The target is a CheW-like domain-containing protein from an unclassified Limnohabitans. The site considered here combines strand residues with neighbouring loops and a short stretch of helix, offering hydrophobic side chains alongside charged ones.

Target sequence: MAQYLHIRVEDVDLLLPALQVHEVIGLTPEDRQTEGHAMWRDHVIAARDLGQVLHRCSAPVSREFGVVYSPDDSDALPVLMAIDSVLGLRNPRREQLHRLPGMKTSAHDMFDAIWIDTQLGLKAYCVKTQLPDDWLS

The starting minibinder, 92 residues long: EDVTVDEKDGIKLNIELHYNFVLVILIDKDGNPEIIAFVDVDVNPDAEAEAEIDKDGNVEVKIKDGNKKVKIKIPKEDYGDDVDVDVEIEEN

A model of the two together, with the target as the first chain:
């Protein structure tokens, strides 16, 4: 059973592999004004609006939370992703995870499954453990 | 955006429109979900969608996004597999 961080940005719920999350932070008004880059543990890291990455909005939006996240298992620095909500940790049961069928073309190769919890009435997209190098472009 | 269509004896179709893909979920009469299509197509998430399911279980999804019309045909035997997407663009 893999563990995930359940987050929300705009109208989309995502499950991020928990082992790839370094920390979740509250964004101050000053942090929300520093687009493109952020300071994390004495490092300058990329900062991106996840809503823009997922094509949910055309311009940056002021968001309350950030997730410091590693998109793969490399030793490269993580990225700070601005999001709207952190909904908790999830341990989906195998029967709740539905593999997504292969796409003929993939401009959005970020998800490999959808989590469906009929008791909670929730759906969330499971982010791949290895995101392509251009996922932020 | 979810669009729920209640067809034949409590079977429902949920259609999720995302900017660069469409997800179609069949929910049987007992509430069990099945992913029947996940297709890479550019549509506005606010586009108008409708769906039909026939007596043999074949599903057709129609999406109108301005002058773009998208039709996704999902024969019963192709559930969860590659499906045909027909895109028409009418612009003058």
């Amino acid at each position: 059973m893999a563990q995930y961080l359940h987050i929300r940005v705009e109208d989309v719920d995502l499950l991020l592999p928990a082992l790839q999350v370094h920390e979740v932070i509250g964004l101050t008004p000053e942090d929300r004004q520093t687009e493109g880059h952020a300071m994390w543990r004495d490092h300058v890291i990329a900062a991106r609006d996840l809503g823009q990455v997922l094509h949910r909005c055309s311009a940056p939006v002021s968001r309350e939370f950030g997730v410091v996240y590693s998109p793969d298992d490399s030793d490269a620095l993580p990225v700070l992703m601005a999001i709207d909500s952190v909904l908790g940790l999830r341990n989906p049961r195998r029967e709740q995870l539905h593999r997504l069928p292969g796409m003929k073309t993939s401009a959005h190769d970020m998800f490999d499954a959808i989590w469906i919890d009929t008791q909670l009435g929730l759906k969330a997209y499971c982010v791949k453990t290895q995101l392509p190098d251009d996922w932020l472009s | 955006e979810d669009v729920t269509v209640d067809e034949k004896d409590g079977i429902k179709l949920n259609i999720e429109l995302h900017y660069n893909f469409v997800l179609v979920i069949l929910i049987d009469k007992d509430g069990n979900p099945e992913i029947i299509a996940f297709v890479d197509v550019d549509v506005n998430p606010d586009a108008e969608a409708e769906a039909e399911i026939d007596k043999d279980g074949n599903v057709e999804v129609k999406i109108k996004d301005g002058n773009k019309k998208v039709k996704i045909k999902i024969p019963k035997e192709d559930y969860g597999d590659d499906v045909d997407v027909d895109v028409e663009i009418e612009e003058n």

At the start, binder residues H18, F21 and L23 gathered around target Y125. Along the binder's fourth strand, P33, I35 and F38 covered target H98, L100, P101, M103, I114 and I116, while binder D2 and E16 formed salt bridges with target K123. All structures and effects on binding described here were computed predictions, not measurements.

## Variant 1: G31N

G31N, in the fourth strand, left the modelled interface essentially unchanged. Glycine had only grazed target T118, whereas asparagine hydrogen-bonded to it, and binder P33 also settled against it. A new hydrogen bond may gain little when it merely replaces bonds to water. The starting design remained the running best.

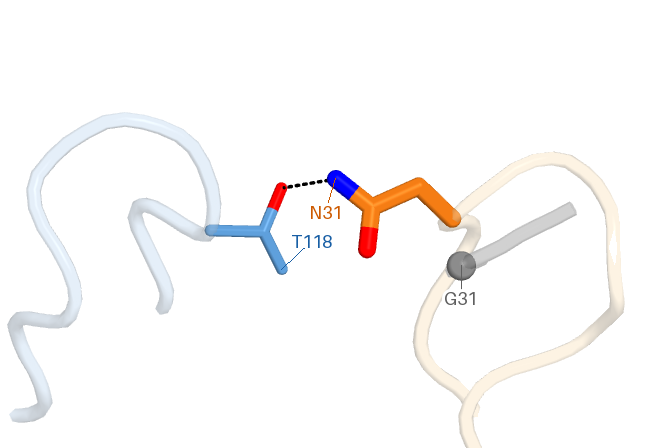
G31N beside target T118, with the old side chain in gray, the new one in orange and the target in blue. The close-ups each come from a single predicted structure, whose polar contacts are dashed; a bond that most other predictions lack is treated as absent in the text.

## Variant 2: L23Q

The third-strand mutation L23Q was predicted to destabilize the complex. Leucine had rested against target Y125, but with glutamine the binder could not be placed reliably. A polar amide was probably a poor substitute for a hydrophobic contact.

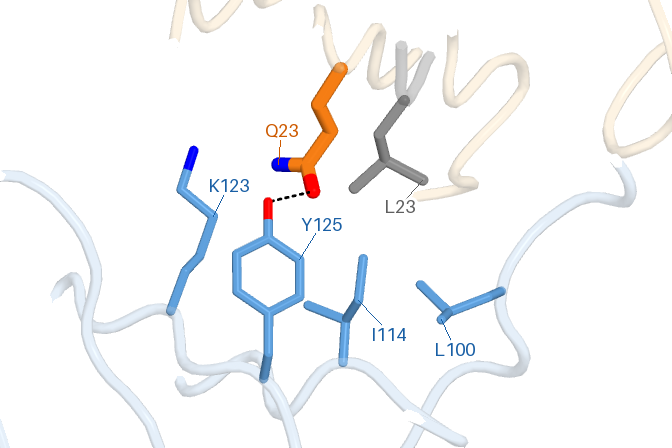
L23Q among target L100, I114, K123 and Y125.

## Variant 3: E7G

With E7G, the modelled interface neither improved nor deteriorated, and the mutation was not kept. Neither residue at this first-strand position made a lasting contact with the target, consistent with the neutral result.

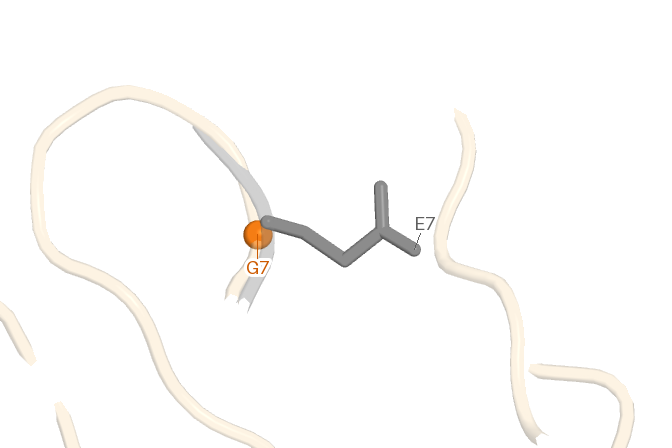
E7G, with no target residue close enough to be drawn.

## Variant 4: N14D

N14D was predicted to stabilize the complex and became the running best. The second-strand asparagine had scarcely reached target K123, whereas aspartate formed a salt bridge with it. Because the two side chains are nearly the same size, the added negative charge was the likely cause. Binder H18 also gained a hydrogen bond to target D11, and binder F21 and I25 met target H108 and K123, respectively, although hydrogen bonds to target Y125 and S106 were lost.

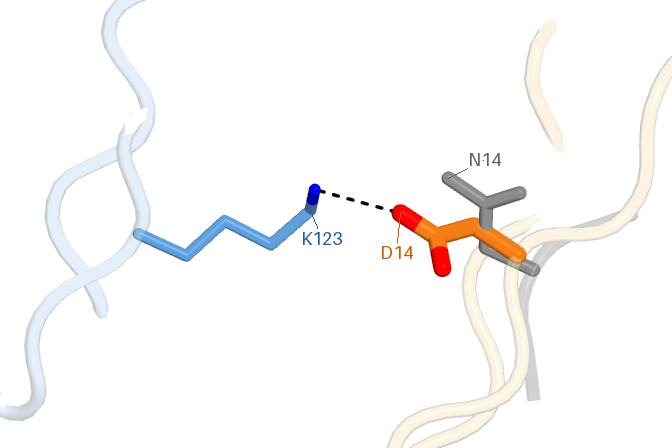
N14D next to target K123.

## Variant 5: G80L

The modelled interface deteriorated when G80L was added to the N14D design. This loop glycine had brushed target P101, but leucine found no steady partner, and binder H18 and N20 lost contacts elsewhere. Glycine permits backbone shapes that leucine disfavors, so a changed loop may have shifted the binder.

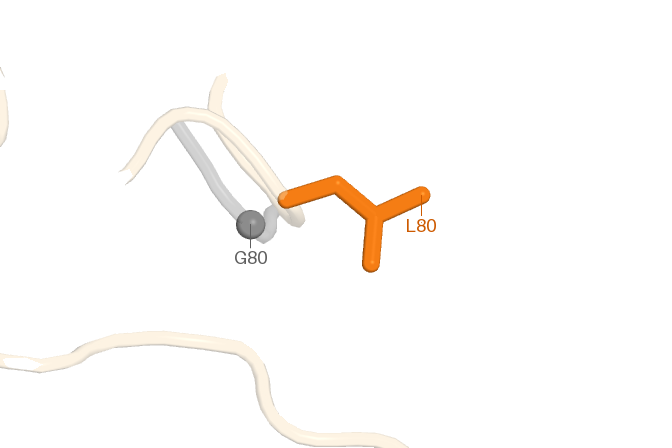
G80L, with the old binder laid onto the new pose and no target residue near enough to show.

## Variant 6: F38I

F38I, in the fourth strand, was predicted to destabilize the complex. Phenylalanine had spanned target L100, M103 and Y125, while isoleucine reached only P101. Binder H18 also lost contacts with target D11 and V12. Hydrophobicity alone seemed insufficient without the reach of the ring.

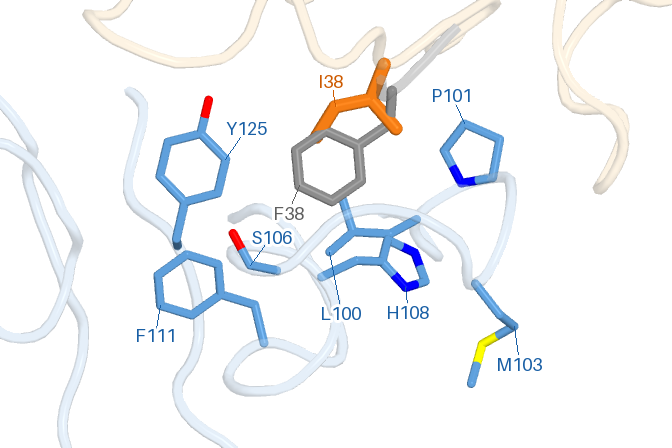
F38I amid target residues including L100, P101, M103 and Y125.

## Variant 7: D14W

With D14W, the modelled interface deteriorated, so aspartate stayed. Tryptophan lay against target G121 and K123 but could not form the salt bridge, and binder I25 lost its contact with K123. New contacts elsewhere apparently did not compensate, suggesting that this lysine was better matched by charge than by bulk.

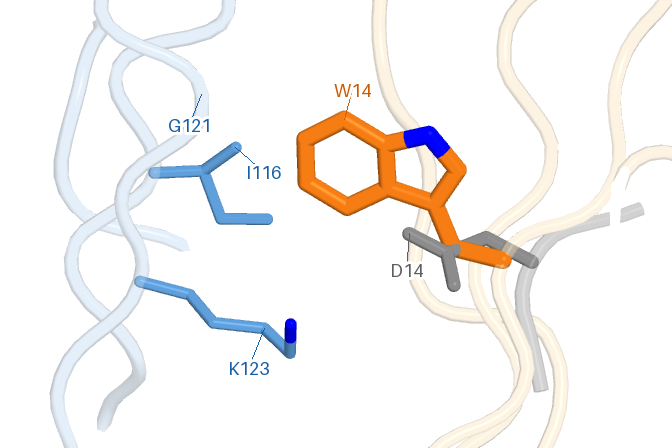
D14W near target I116, G121 and K123.

## Variant 8: F38M

The prediction for F38M was a less stable complex. Methionine kept the contact with target L100 and touched P101, but gave up M103 and Y125, while binder H18 and N20 also lost contacts. A flexible chain probably could not reproduce the broad, flat face of phenylalanine.

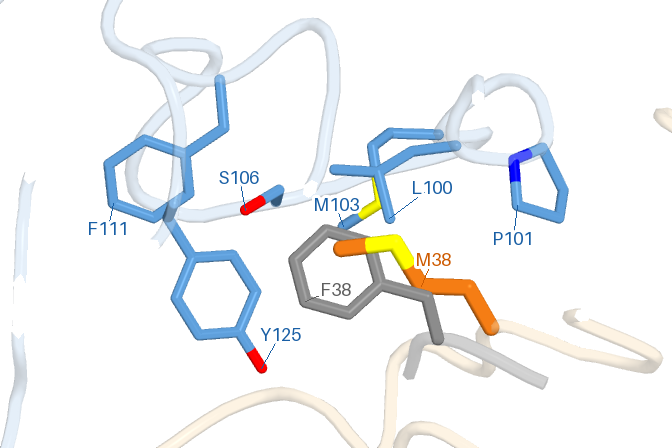
F38M with surrounding target residues, including L100, P101, M103 and Y125.

## Variant 9: F21Y

F21Y, in the third strand, caused the modelled interface to deteriorate. Phenylalanine had nestled among target H108, F111 and Y125, of which tyrosine retained only Y125. Binder H18 again lost contacts with target D11 and V12. The added hydroxyl may have lacked room or a hydrogen-bond partner in this aromatic cluster.

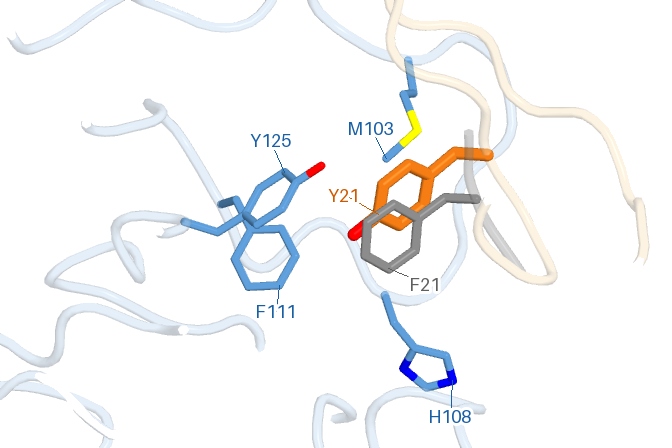
F21Y among target M103, H108, F111 and Y125.

## Variant 10: F38N

F38N was predicted to destabilize the complex. Asparagine touched target P101 and hydrogen-bonded to its backbone, but surrendered the ring's contacts with L100, M103 and Y125. Binder H18 traded contacts with target D11 and V12 for R56. All three replacements at position 38 lost its contact with Y125, pointing to a need for aromatic size and shape.

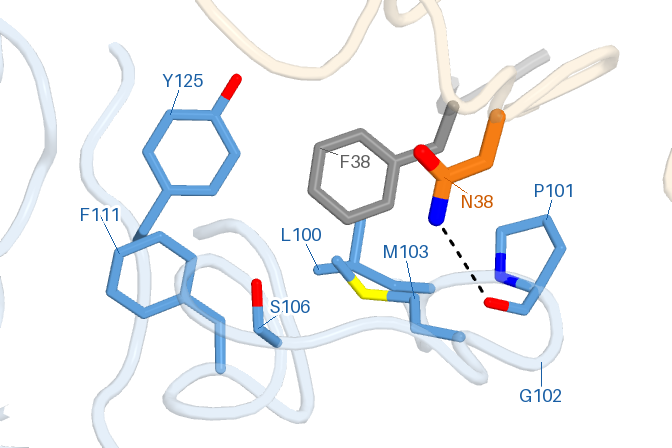
F38N near target residues including L100, P101, G102, M103 and Y125.

## Variant 11: L23W

The modelled interface deteriorated sharply with L23W. Where leucine had contacted target Y125, tryptophan yielded no dependable arrangement of the complex, so its contacts could not be read. The indole was plausibly too large. Together with L23Q, this suggested a position suited to a medium-sized hydrophobic residue.

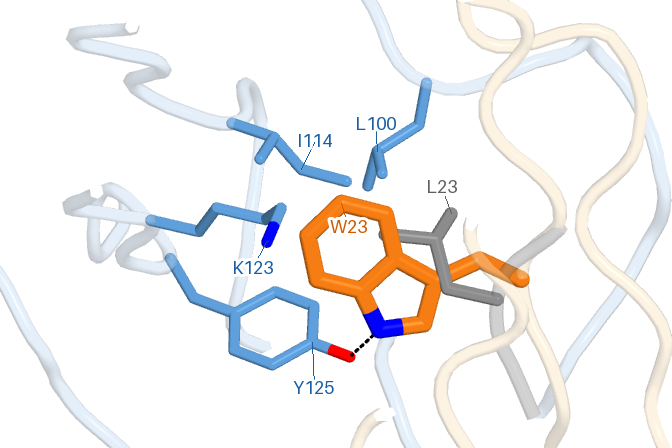
L23W alongside target L100, I114, K123 and Y125.

## Variant 12: D81K

The loop mutation D81K was predicted to stabilize the complex and joined N14D in the running best. Aspartate had only skimmed target G102, and lysine made similarly faint contact with R99, P101 and M103. Its binder neighbours, however, engaged target R99: G80 through a backbone hydrogen bond and D82 through a salt bridge. The benefit was therefore probably indirect, through repositioning of the loop. Meanwhile, binder F21 exchanged target H108 for A107, and binder F38 released target M103.

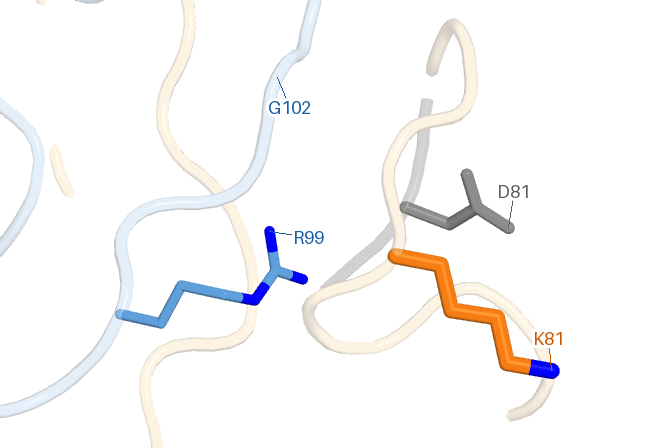
D81K beside target R99 and G102.

## Variant 13: E16K

E16K made no appreciable difference to the modelled interface and was not carried forward. The second-strand glutamate had lain against target K123 and formed a salt bridge, whereas lysine only grazed target D11. The contacts did not explain this tolerance, although binder D2 and D14 may have supplied enough negative charge for K123.

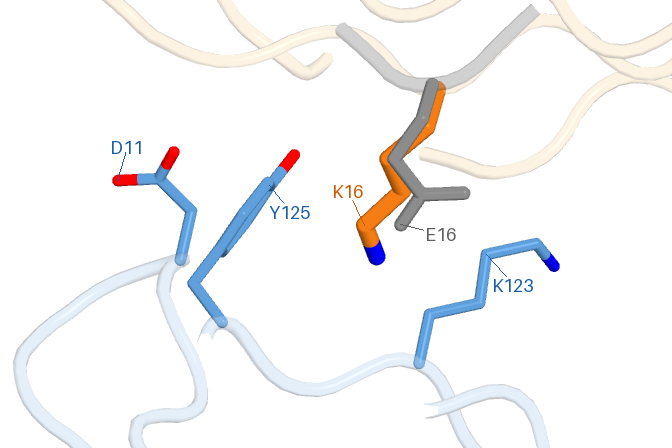
E16K with target D11, K123 and Y125.

## Variant 14: I35P

The modelled interface improved with I35P, which was added to the running best. At this fourth-strand position, proline kept isoleucine's contacts with target H98 and P101 but not I114. Binder L23 now reached target L100 and I114, and the backbone of binder Y19 hydrogen-bonded to target D11, while contacts with target V12 and A107 disappeared. Proline often disrupts strands, but here its compact, rigid ring may have let the surrounding surfaces fit more closely.

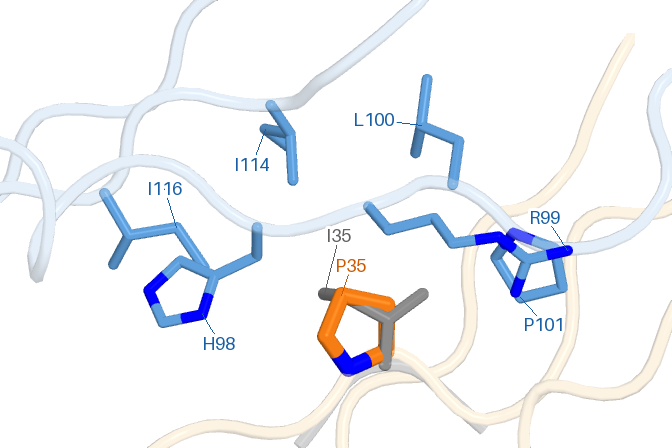
I35P among target H98, R99, L100, P101, I114 and I116.

## Variant 15: P35E

P35E was predicted to destabilize the complex severely, and proline was retained. Glutamate touched target H98 and P101, as proline had, and also I114. However, binder L23 lost I114, and binder H18 and Y19 each lost a hydrogen bond to target D11. Since isoleucine had contacted the same three residues as glutamate, the likely problem was placing a charge against a largely nonpolar patch.

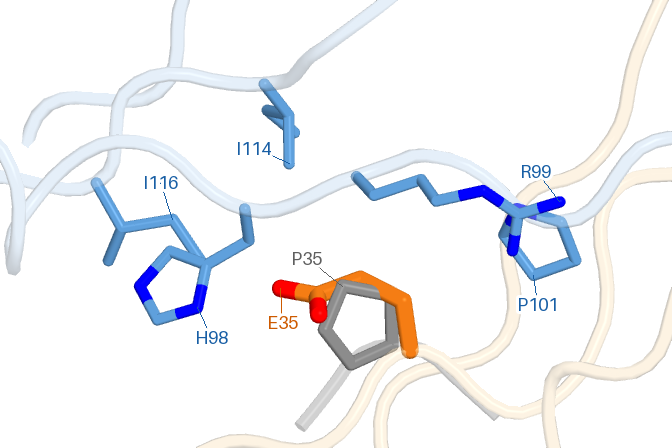
P35E near target H98, R99, P101, I114 and I116.

## Variant 16: H18N

With H18N, in the second strand, the modelled interface deteriorated. Histidine had lain against target D11 and Y125 and hydrogen-bonded to both. Asparagine bonded to Y125 and R56 but let go of D11, as did binder Y19, and binder N20 lost its hydrogen bond to target H55. The imidazole seemed to bridge two parts of the target while positioning the adjacent binder loop.

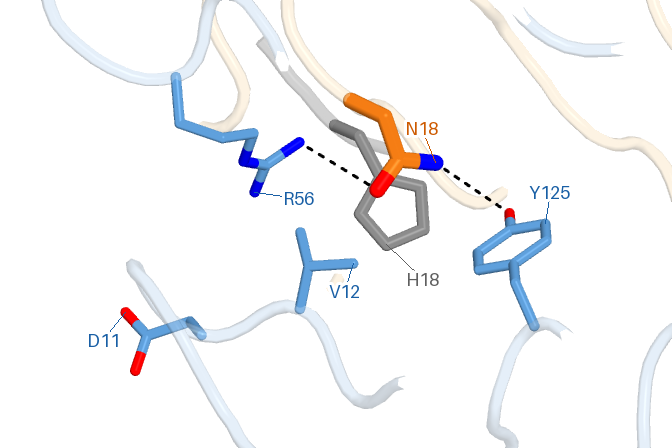
H18N with target D11, V12, R56 and Y125.

## The overall best design

The best design was N14D+D81K+I35P, whose modelled interface was confidently predicted and greatly improved over the start.

Its sequence: EDVTVDEKDGIKLDIELHYNFVLVILIDKDGNPEPIAFVDVDVNPDAEAEAEIDKDGNVEVKIKDGNKKVKIKIPKEDYGKDVDVDVEIEEN

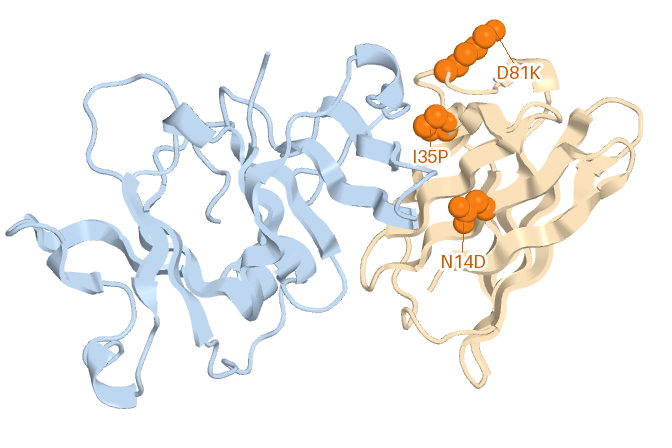
The whole final complex, with the target in pale blue, the binder in pale orange and the side chains of N14D+D81K+I35P as orange spheres.

## What this target wants from a binder

The predictions favored a closely fitted hydrophobic core around target Y125. On the binder, this meant phenylalanine at 21 against target H108 and F111, leucine at 23 against L100 and I114, and phenylalanine at 38 reaching to L100 and P101. Histidine at binder position 18 linked this core to target D11, and proline at 35 suited target H98 and P101.

Around the core, the predictions favored acidic partners for the target's basic residues, notably binder D14 for K123. Lysine was preferred to aspartate at binder position 81, apparently because it helped binder G80 and D82 engage target R99. Binder positions 7, 16 and 31 each tolerated the one mutation tried.

The binder changes to avoid, according to the predictions, were glutamate at 35 and tryptophan at 23 above all, followed by a polar amide at 18 or 23, a hydroxyl on the ring at 21, loss of the ring at 38, bulk in place of charge at 14, and leucine in place of the loop glycine at 80.